# Variants of a minibinder against a clostridial MarR family regulator

The target was a DNA-binding MarR family transcriptional regulator from Clostridia.

Target sequence: MLDEKEKYIKKVKTHLAVMMGKGRKVDKILLSQGLTRLELFAIQQIYEATNGDQEQKGIYVSALAKKMDIVLPSASRTLNSLEKRGLISREIDPDNRRNIYVMLTEKGYFVRKKCLEKVNLLVGRVVEGMGMEDMDQLITLWNRFIDQMERAVNDMTEEIDETTD

Starting binder sequence: DGPSYFLILFKLFQVTIYTLKLLDDPDSEKDKQEIIENLYFIEFAGNGDEQVKKFGDKVRRLAKSGDPNAVQKMMKAIRDFFKDFF

Backbone model:
Amino acid sequence: MLDEKEKYIKKVKTHLAVMMGKGRKVDKILLSQGLTRLELFAIQQIYEATNGDQEQKGIYVSALAKKMDIVLPSASRTLNSLEKRGLISREIDPDNRRNIYVMLTEKGYFVRKKCLEKVNLLVGRVVEGMGMEDMDQLITLWNRFIDQMERAVNDMTEEIDETTD
Amino acid sequence: DGPSYFLILFKLFQVTIYTLKLLDDPDSEKDKQEIIENLYFIEFAGNGDEQVKKFGDKVRRLAKSGDPNAVQKMMKAIRDFFKDFF
Repeated sequence: MLDEKEKYIKKVKTHLAVMMGKGRKVDKILLSQGLTRLELFAIQQIYEATNGDQEQKGIYVSALAKKMDIVLPSASRTLNSLEKRGLISREIDPDNRRNIYVMLTEKGYFVRKKCLEKVNLLVGRVVEGMGMEDMDQLITLWNRFIDQMERAVNDMTEEIDETTD
Repeated sequence: DGPSYFLILFKLFQVTIYTLKLLDDPDSEKDKQEIIENLYFIEFAGNGDEQVKKFGDKVRRLAKSGDPNAVQKMMKAIRDFFKDFF
């Protein structure tokens, strides 16, 4: 039979696994506009490059691929998907034909706004249900949790180094 | 129009747990990809915040780096980000 410490650790691991599953359910709500996580990020980077101004130039495809930290063929596939859905447009730089600007369309701005509205609605309902006092306590306890996790990782890393020496 | 602090907090939990899973299997491409994907959410929720951008960049690079100390460095980055941002 497990001792009480091992039973408690197992309980904690089970709770963390449940919370991971709930995190994936949150993702389904936030991605309900049919976007992947990478597509949502790309839309945000294009939006930031224009400061939200539809009349401004967008961002070079090469610069966007760097921000996404992926190779150009993968960035192009993501942009092709967004373009087929009417969320972005591409334009050859008249001063340098090897460079392509990417911009959000009106639909792209609208879809981004709808994603943000869902984020705000979800967060608002969670904070309302918790209350500010409980949210403050959660942040405090999470700070202590993060400290303990970093210490444990550091200790385990040092133990690994010692055993491999 | 600033960062969505609470969404960042929720997704940071996911990144932290996947980072810990890499202690057991540092070469798990599945766990590395989950970290990267959740960082995309964090950076979307950060809505242009420079601390969030630097954090996302740092942890994503570490996850891909092959550095034998990547997990330790990622946990330090998570701790430092949490303390500075919240």

All structures and effects on binding were computed predictions, not measurements.

## Ile17 to Met and Phe82 to Ser

The first candidate combined Ile17 to Met in binder helix 1 with Phe82 to Ser in helix 4, and was expected to enhance affinity. Met17 kept isoleucine's contacts with target Leu16 and Met20 and also reached Phe145, plausibly because it is longer and more flexible. Phe82 had rested against target Ile139, Trp142 and Asn143, whereas the small, polar serine hydrogen-bonded to Trp142 and Asn143. Neither mutation could be credited alone, and both were carried into the running best.

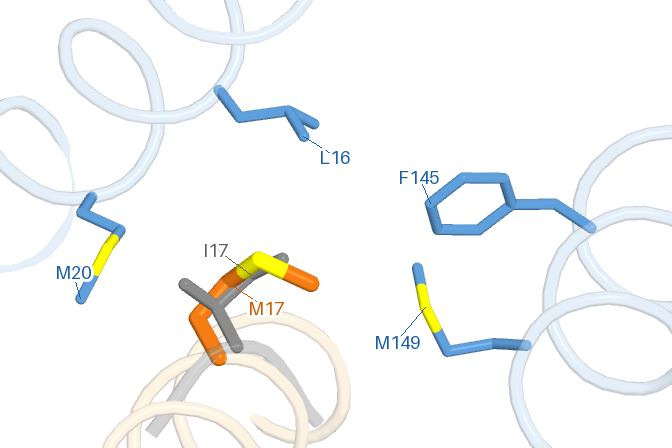
Ile17 to Met, with the old side chain in gray, the new one in orange, and target Leu16, Met20, Phe145 and Met149 in blue. Here and below, any dashes link polar atoms that lie close in one sampled model; some don't hold up in repeat predictions, and the text doesn't count them.

## Phe41 to Met

Phe41 to Met, in helix 2, was predicted to be helpful and joined the running best. The ring had touched target Asp27, Leu30, Leu31, Arg37 and Leu40, and methionine retained only Leu30, Arg37 and Leu40. A flexible chain may have fitted this partly charged surface more comfortably than a rigid ring, although the contacts alone did not explain the gain.

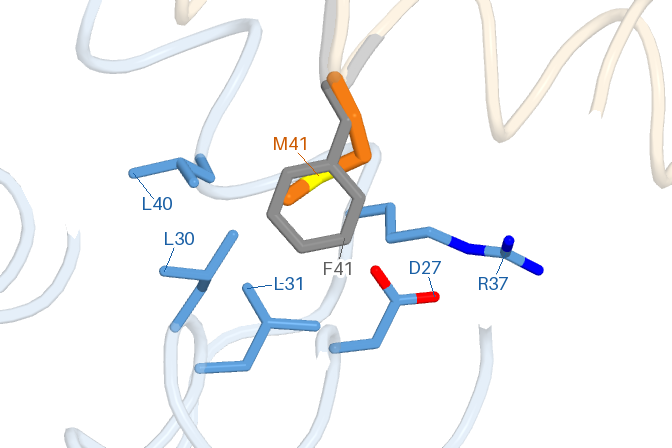
Phe41 to Met beside target Asp27, Leu30, Leu31, Arg37 and Leu40.

## Glu37 to Tyr and Met75 to Gly

Pairing Glu37 to Tyr in helix 2 with Met75 to Gly in helix 4 was expected to reduce affinity, and the candidate was dropped. Tyr37 still lay against target Arg37 but could not form glutamate's salt bridge. Met75 had covered target Met149, Glu150 and Val153, while glycine only grazed Glu150. Glycine also tends to destabilize helices, so lost packing, a looser helix or the missing charge could each have contributed.

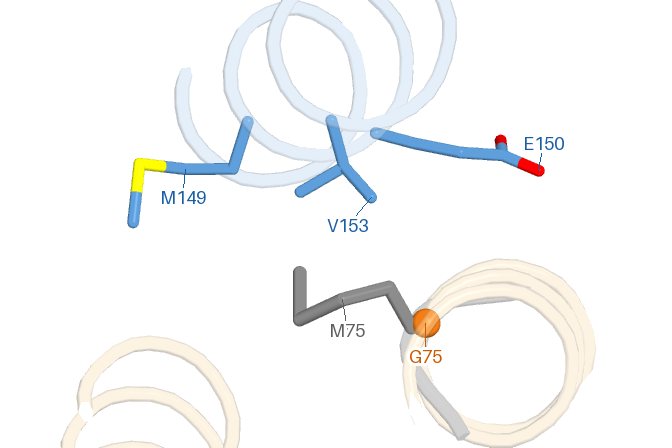
Met75 to Gly opposite target Met149, Glu150 and Val153.

## Phe6 to Tyr and Arg61 to Lys

Phe6 to Tyr in helix 1, together with Arg61 to Lys in helix 3, was predicted to be harmless but brought no advantage, so the running best stood. Tyrosine stayed against target Val123 and Met135, exchanging Val126 for Val127 and Ile139, which suggested that either ring suited this hydrophobic patch. Binder position 61 remained positive and only marginally in contact with target Asp69.

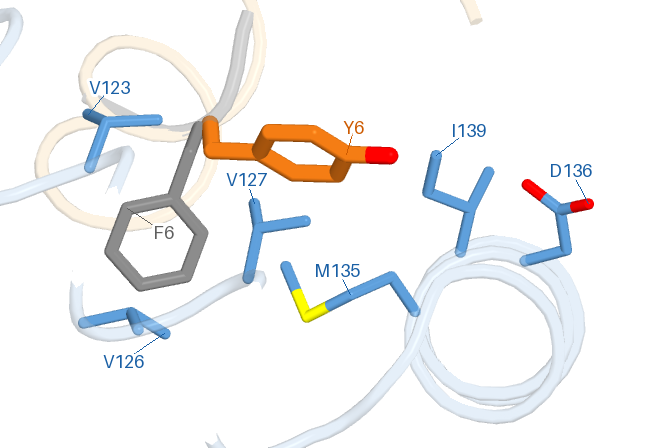
Phe6 to Tyr among target Val123, Val126, Val127, Met135 and Ile139.

## Lys11 to Asp and Tyr18 to Val

The helix 1 mutations Lys11 to Asp and Tyr18 to Val were jointly predicted to be harmful and were not kept. Lys11 had formed a salt bridge with target Asp27, and aspartate put a negative charge beside that same carboxylate. Val18 scarcely reached target Met20, on which the tyrosine had leaned. Charge repulsion and thinner packing were both plausible causes.

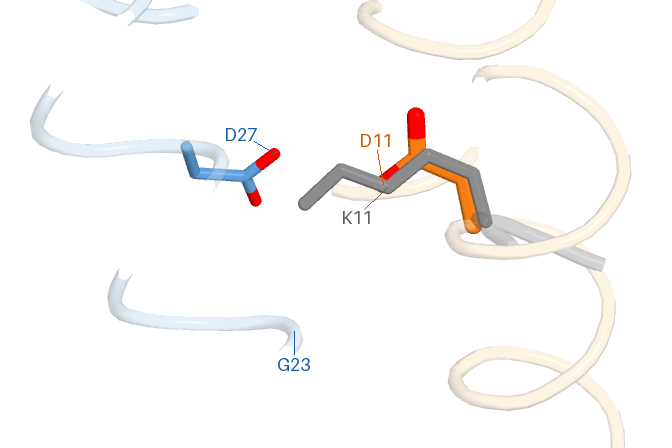
Lys11 to Asp near target Gly23 and Asp27.

## Phe6 to Ile and Phe44 to Leu

With Phe6 to Ile in helix 1 and Phe44 to Leu in helix 2, expected affinity was essentially unchanged, and neither mutation was retained. Ile6 held on to target Val123 and Met135 but lost Val126. Leu44 kept target Leu40 and Gln44 but lost Leu116. Smaller aliphatic side chains apparently preserved enough hydrophobic contact to stand in for the rings.

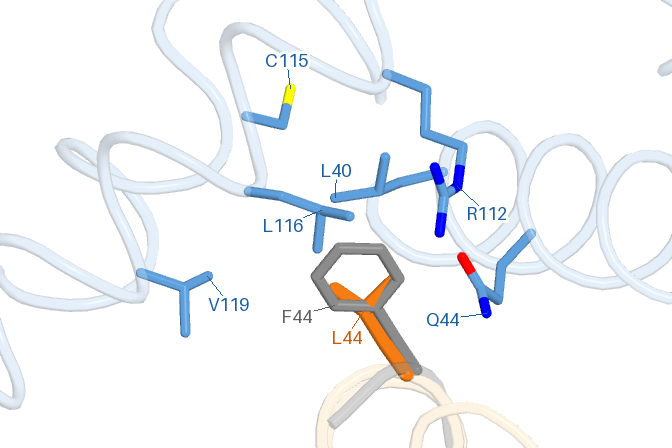
Phe44 to Leu with target Leu40, Gln44, Cys115 and Leu116.

## Lys64 to Asn

In helix 3, Lys64 to Asn was predicted to be harmless, with no gain to displace the running best. Lysine had made a salt bridge to target Asp69 and a hydrogen bond to its backbone, whereas the shorter asparagine hardly reached it. These interactions seemed to add little, perhaps because water competes well for polar groups on a target loop.

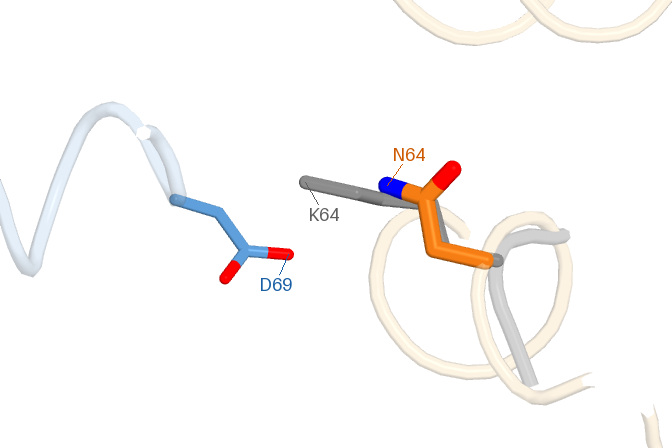
Lys64 to Asn next to target Asp69.

## Leu7 to Met and Leu20 to Val

A candidate carrying Leu7 to Met and Leu20 to Val, both in helix 1, was expected to bind about as well as the running best and was set aside. Met7 added target Val26, Leu122 and Val123 to leucine's contacts with Leu30 and Val119. Val20 met target Met149, as leucine had. The wider hydrophobic footprint gave no net benefit, for reasons the contacts did not reveal.

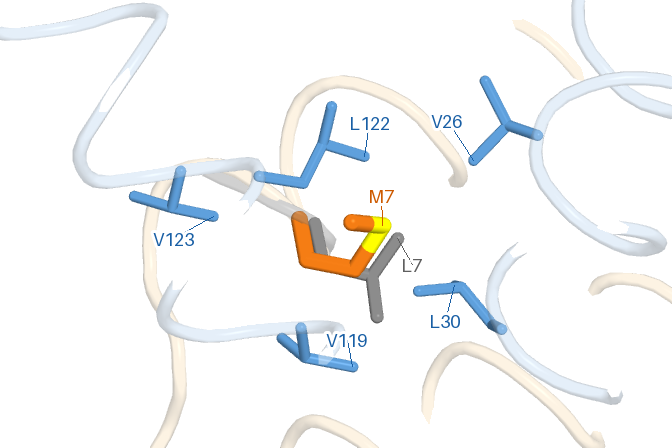
Leu7 to Met amid target Val26, Leu30, Val119, Leu122 and Val123.

## Leu12 to Val and Gln14 to Trp

Changing Leu12 to Val and Gln14 to Trp in helix 1 was expected to reduce affinity, so both were discarded. Val12 preserved the contact with target Trp142. Gln14 had touched target Gly23 and hydrogen-bonded to the Met19 backbone; tryptophan bonded to the Met20 backbone instead and spread over Met20, Gly23 and Arg24. Meanwhile, binder Phe10 lost target Lys22, and binder Phe13 lost target Met20. The bulky indole may have disturbed its neighbors, though valine's weaker helix preference could also have mattered.

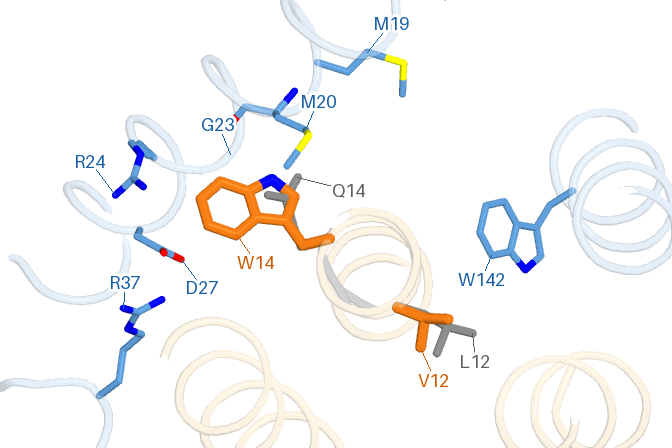
Gln14 to Trp and Leu12 to Val with target Met19, Met20, Gly23, Arg24 and Trp142.

## Leu9 to Ile and Tyr40 to Glu

Leu9 to Ile in helix 1 and Tyr40 to Glu in helix 2 were predicted to be harmful in combination and went no further. Ile9 kept target Trp142 but lost Leu138. Tyr40 had lain across target Arg37, Leu38 and Phe41 while hydrogen-bonding to the Met68 backbone, and glutamate retained only Leu38 and Phe41. A carboxylate offers neither a broad ring nor a hydroxyl donor, which may have accounted for part of the loss.

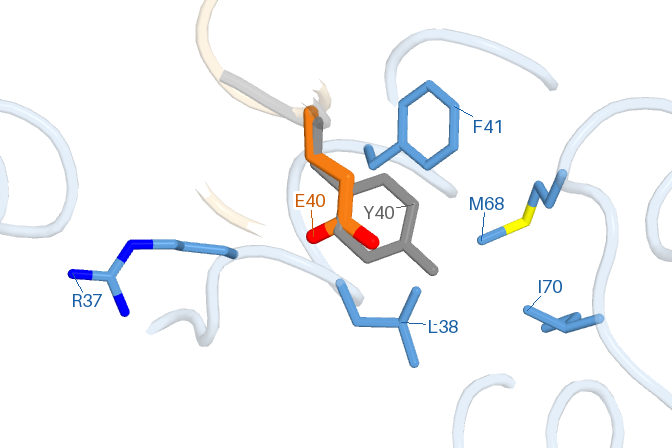
Tyr40 to Glu facing target Arg37, Leu38, Phe41 and Met68.

## Leu12 to Trp and Tyr18 to Ser

Together, Leu12 to Trp and Tyr18 to Ser in helix 1 were expected to reduce affinity sharply, and the running best was kept. Trp12 added target Ile146 to the existing Trp142 contact, but Ser18 largely gave up tyrosine's hold on target Met20. Binder Phe13 also lost target Met20, and binder Met17 shifted from target Phe145 to Met149. Extra bulk at position 12 may have unsettled the helix's packing. Both candidates that shrank Tyr18 had fared worse, hinting that its ring mattered, but neither isolated it.

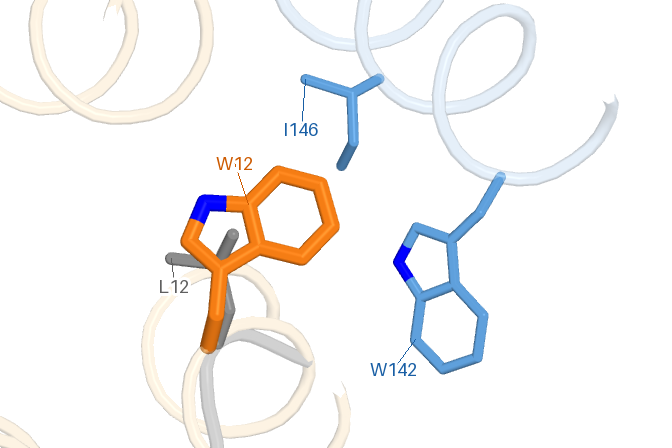
Leu12 to Trp alongside target Trp142 and Ile146.

## Glu37 to Gln

On its own, Glu37 to Gln in helix 2 was predicted to be harmless, though no better, and was not adopted. The neutral amide remained against target Arg37 without the salt bridge. That charge pair therefore looked dispensable, and its removal was unlikely to explain the earlier setback with Glu37 to Tyr and Met75 to Gly.

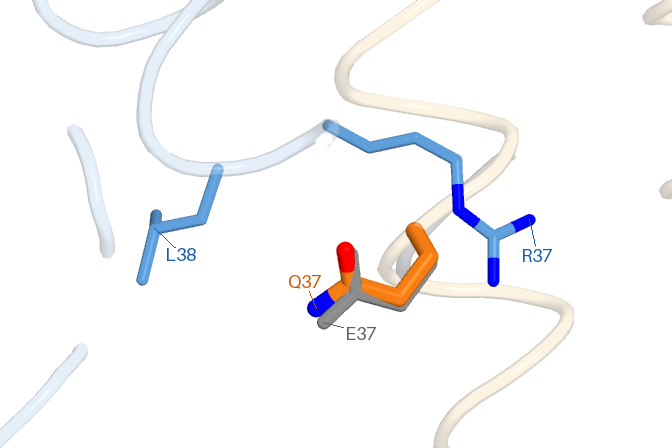
Glu37 to Gln near target Arg37 and Leu38.

## Gln51 to Ile

No real change in affinity was expected from Gln51 to Ile in helix 3, and the running best kept glutamine. Neither side chain made lasting contact with the target, which probably explained why exchanging a polar residue for a hydrophobic one mattered so little.

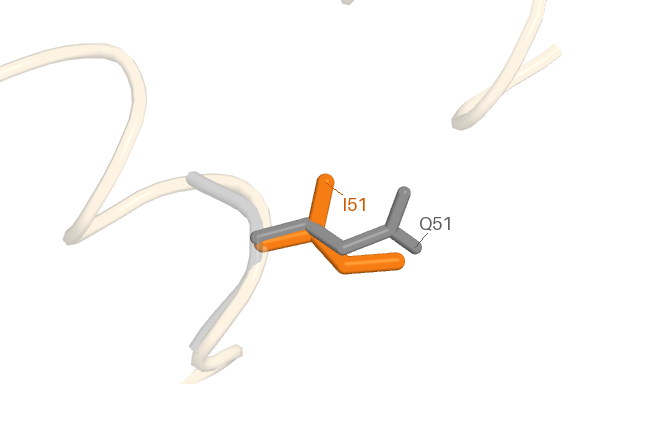
Gln51 to Ile, with no target residue near enough to be shown.

## Met75 to Lys

Met75 to Lys, in helix 4, was predicted to be harmful and was rejected. Of methionine's contacts with target Met149, Glu150 and Val153, lysine preserved only Val153, and it formed no salt bridge with Glu150. Binder Ile78 also parted from target Ile146. This single mutation, consistent with the earlier glycine candidate, suggested that position 75 needed a sizeable nonpolar side chain despite the nearby acid.

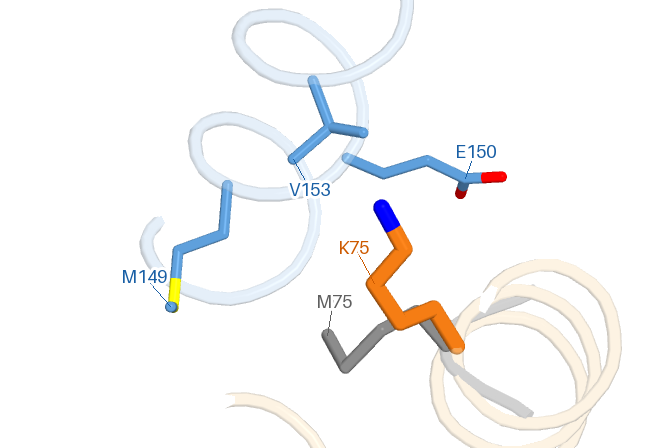
Met75 to Lys beside target Met149, Glu150 and Val153.

## Phe6 to Val and Glu43 to Tyr

Combining Phe6 to Val in helix 1 with Glu43 to Tyr in helix 2 was expected to enhance affinity, and this candidate became the running best. Val6 kept target Val123 and Met135 and lost Val126, as isoleucine had. Tyr43 met target Phe41, like glutamate before it, but now offered that ring an aromatic partner. Binder Arg60 gained a hydrogen bond to the backbone of target Lys67, and binder Lys53 no longer sat near that lysine's positive charge. Since position 6 had seemed tolerant, Tyr43 was a plausible contributor, but the mutations were not tested separately.

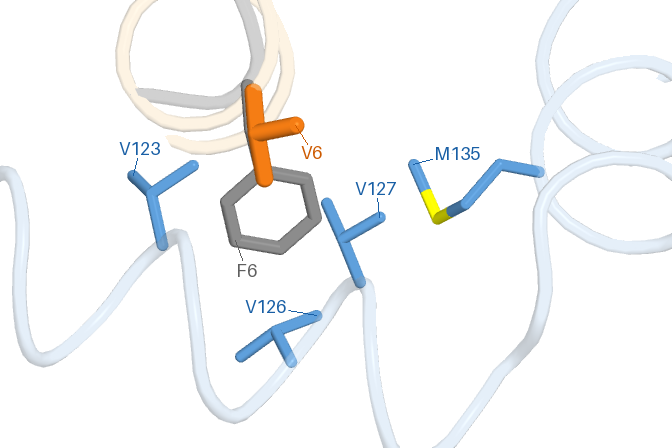
Phe6 to Val among target Val123, Val126, Val127 and Met135.

## Phe10 to Asn and Asn38 to Asp

Phe10 to Asn in helix 1, paired with Asn38 to Asp in helix 2, was predicted to be harmful and was not carried forward. Phe10 had covered target Lys22, Gly23 and Val26, whereas asparagine merely brushed Gly23 and Val26. Asn38 had hardly engaged the target; aspartate gained a salt bridge with target Arg24 but approached the like-charged Asp27. Binder Val6, Gln14 and Glu34 also lost interactions. Lost packing and added repulsion probably outweighed the new charge pair.

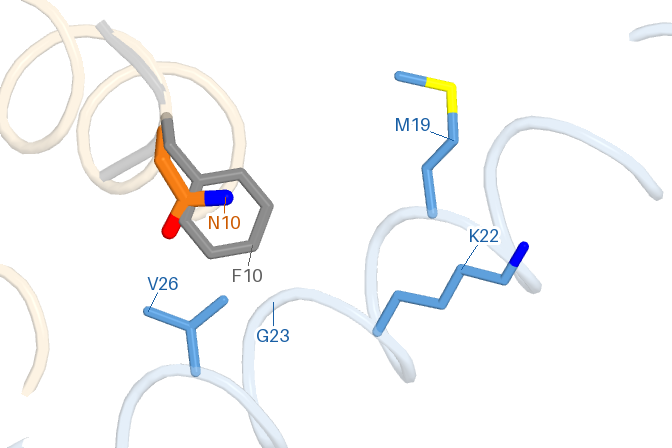
Phe10 to Asn opposite target Met19, Lys22, Gly23 and Val26.

## The resulting design and the target's preferences

The best design overall carried Phe6 to Val, Ile17 to Met, Phe41 to Met, Glu43 to Tyr and Phe82 to Ser. It was predicted to bind far better than the starting design, and its interface was modelled with confidence.

Final binder sequence: DGPSYVLILFKLFQVTMYTLKLLDDPDSEKDKQEIIENLYMIYFAGNGDEQVKKFGDKVRRLAKSGDPNAVQKMMKAIRDFSKDFF

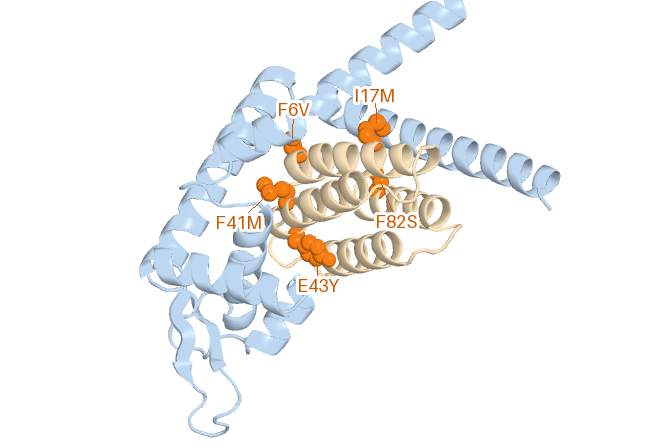
The final complex, with the target in pale blue, the binder in pale orange and the side chains that differ from the start as orange spheres.

The predictions favored a largely hydrophobic face on binder helix 1. Phe10, Phe13, Met17 and Tyr18 covered the target helix around Met20, Leu9 and Leu12 met target Trp142, and a positive Lys11 paired with target Asp27. Position 6 accepted both rings and smaller aliphatic side chains. On helix 2, the favored set was aromatic Tyr40 and Tyr43 against target Phe41, flexible methionine at binder position 41 and a hydrophobic residue at 44. On helix 4, it was nonpolar Met75 against target Met149 and a small hydrogen-bonding residue at 82. Many of these preferences rested on paired mutations, while those at positions 41 and 75 were isolated.

The predictions disfavored lysine at position 75, as well as candidates that placed acids near target Asp27, removed the rings at binder positions 10, 18 or 40, or introduced tryptophan at 12 or 14. The salt bridges from binder Glu37 and Lys64 each appeared optional, and added contacts alone did not ensure higher predicted affinity.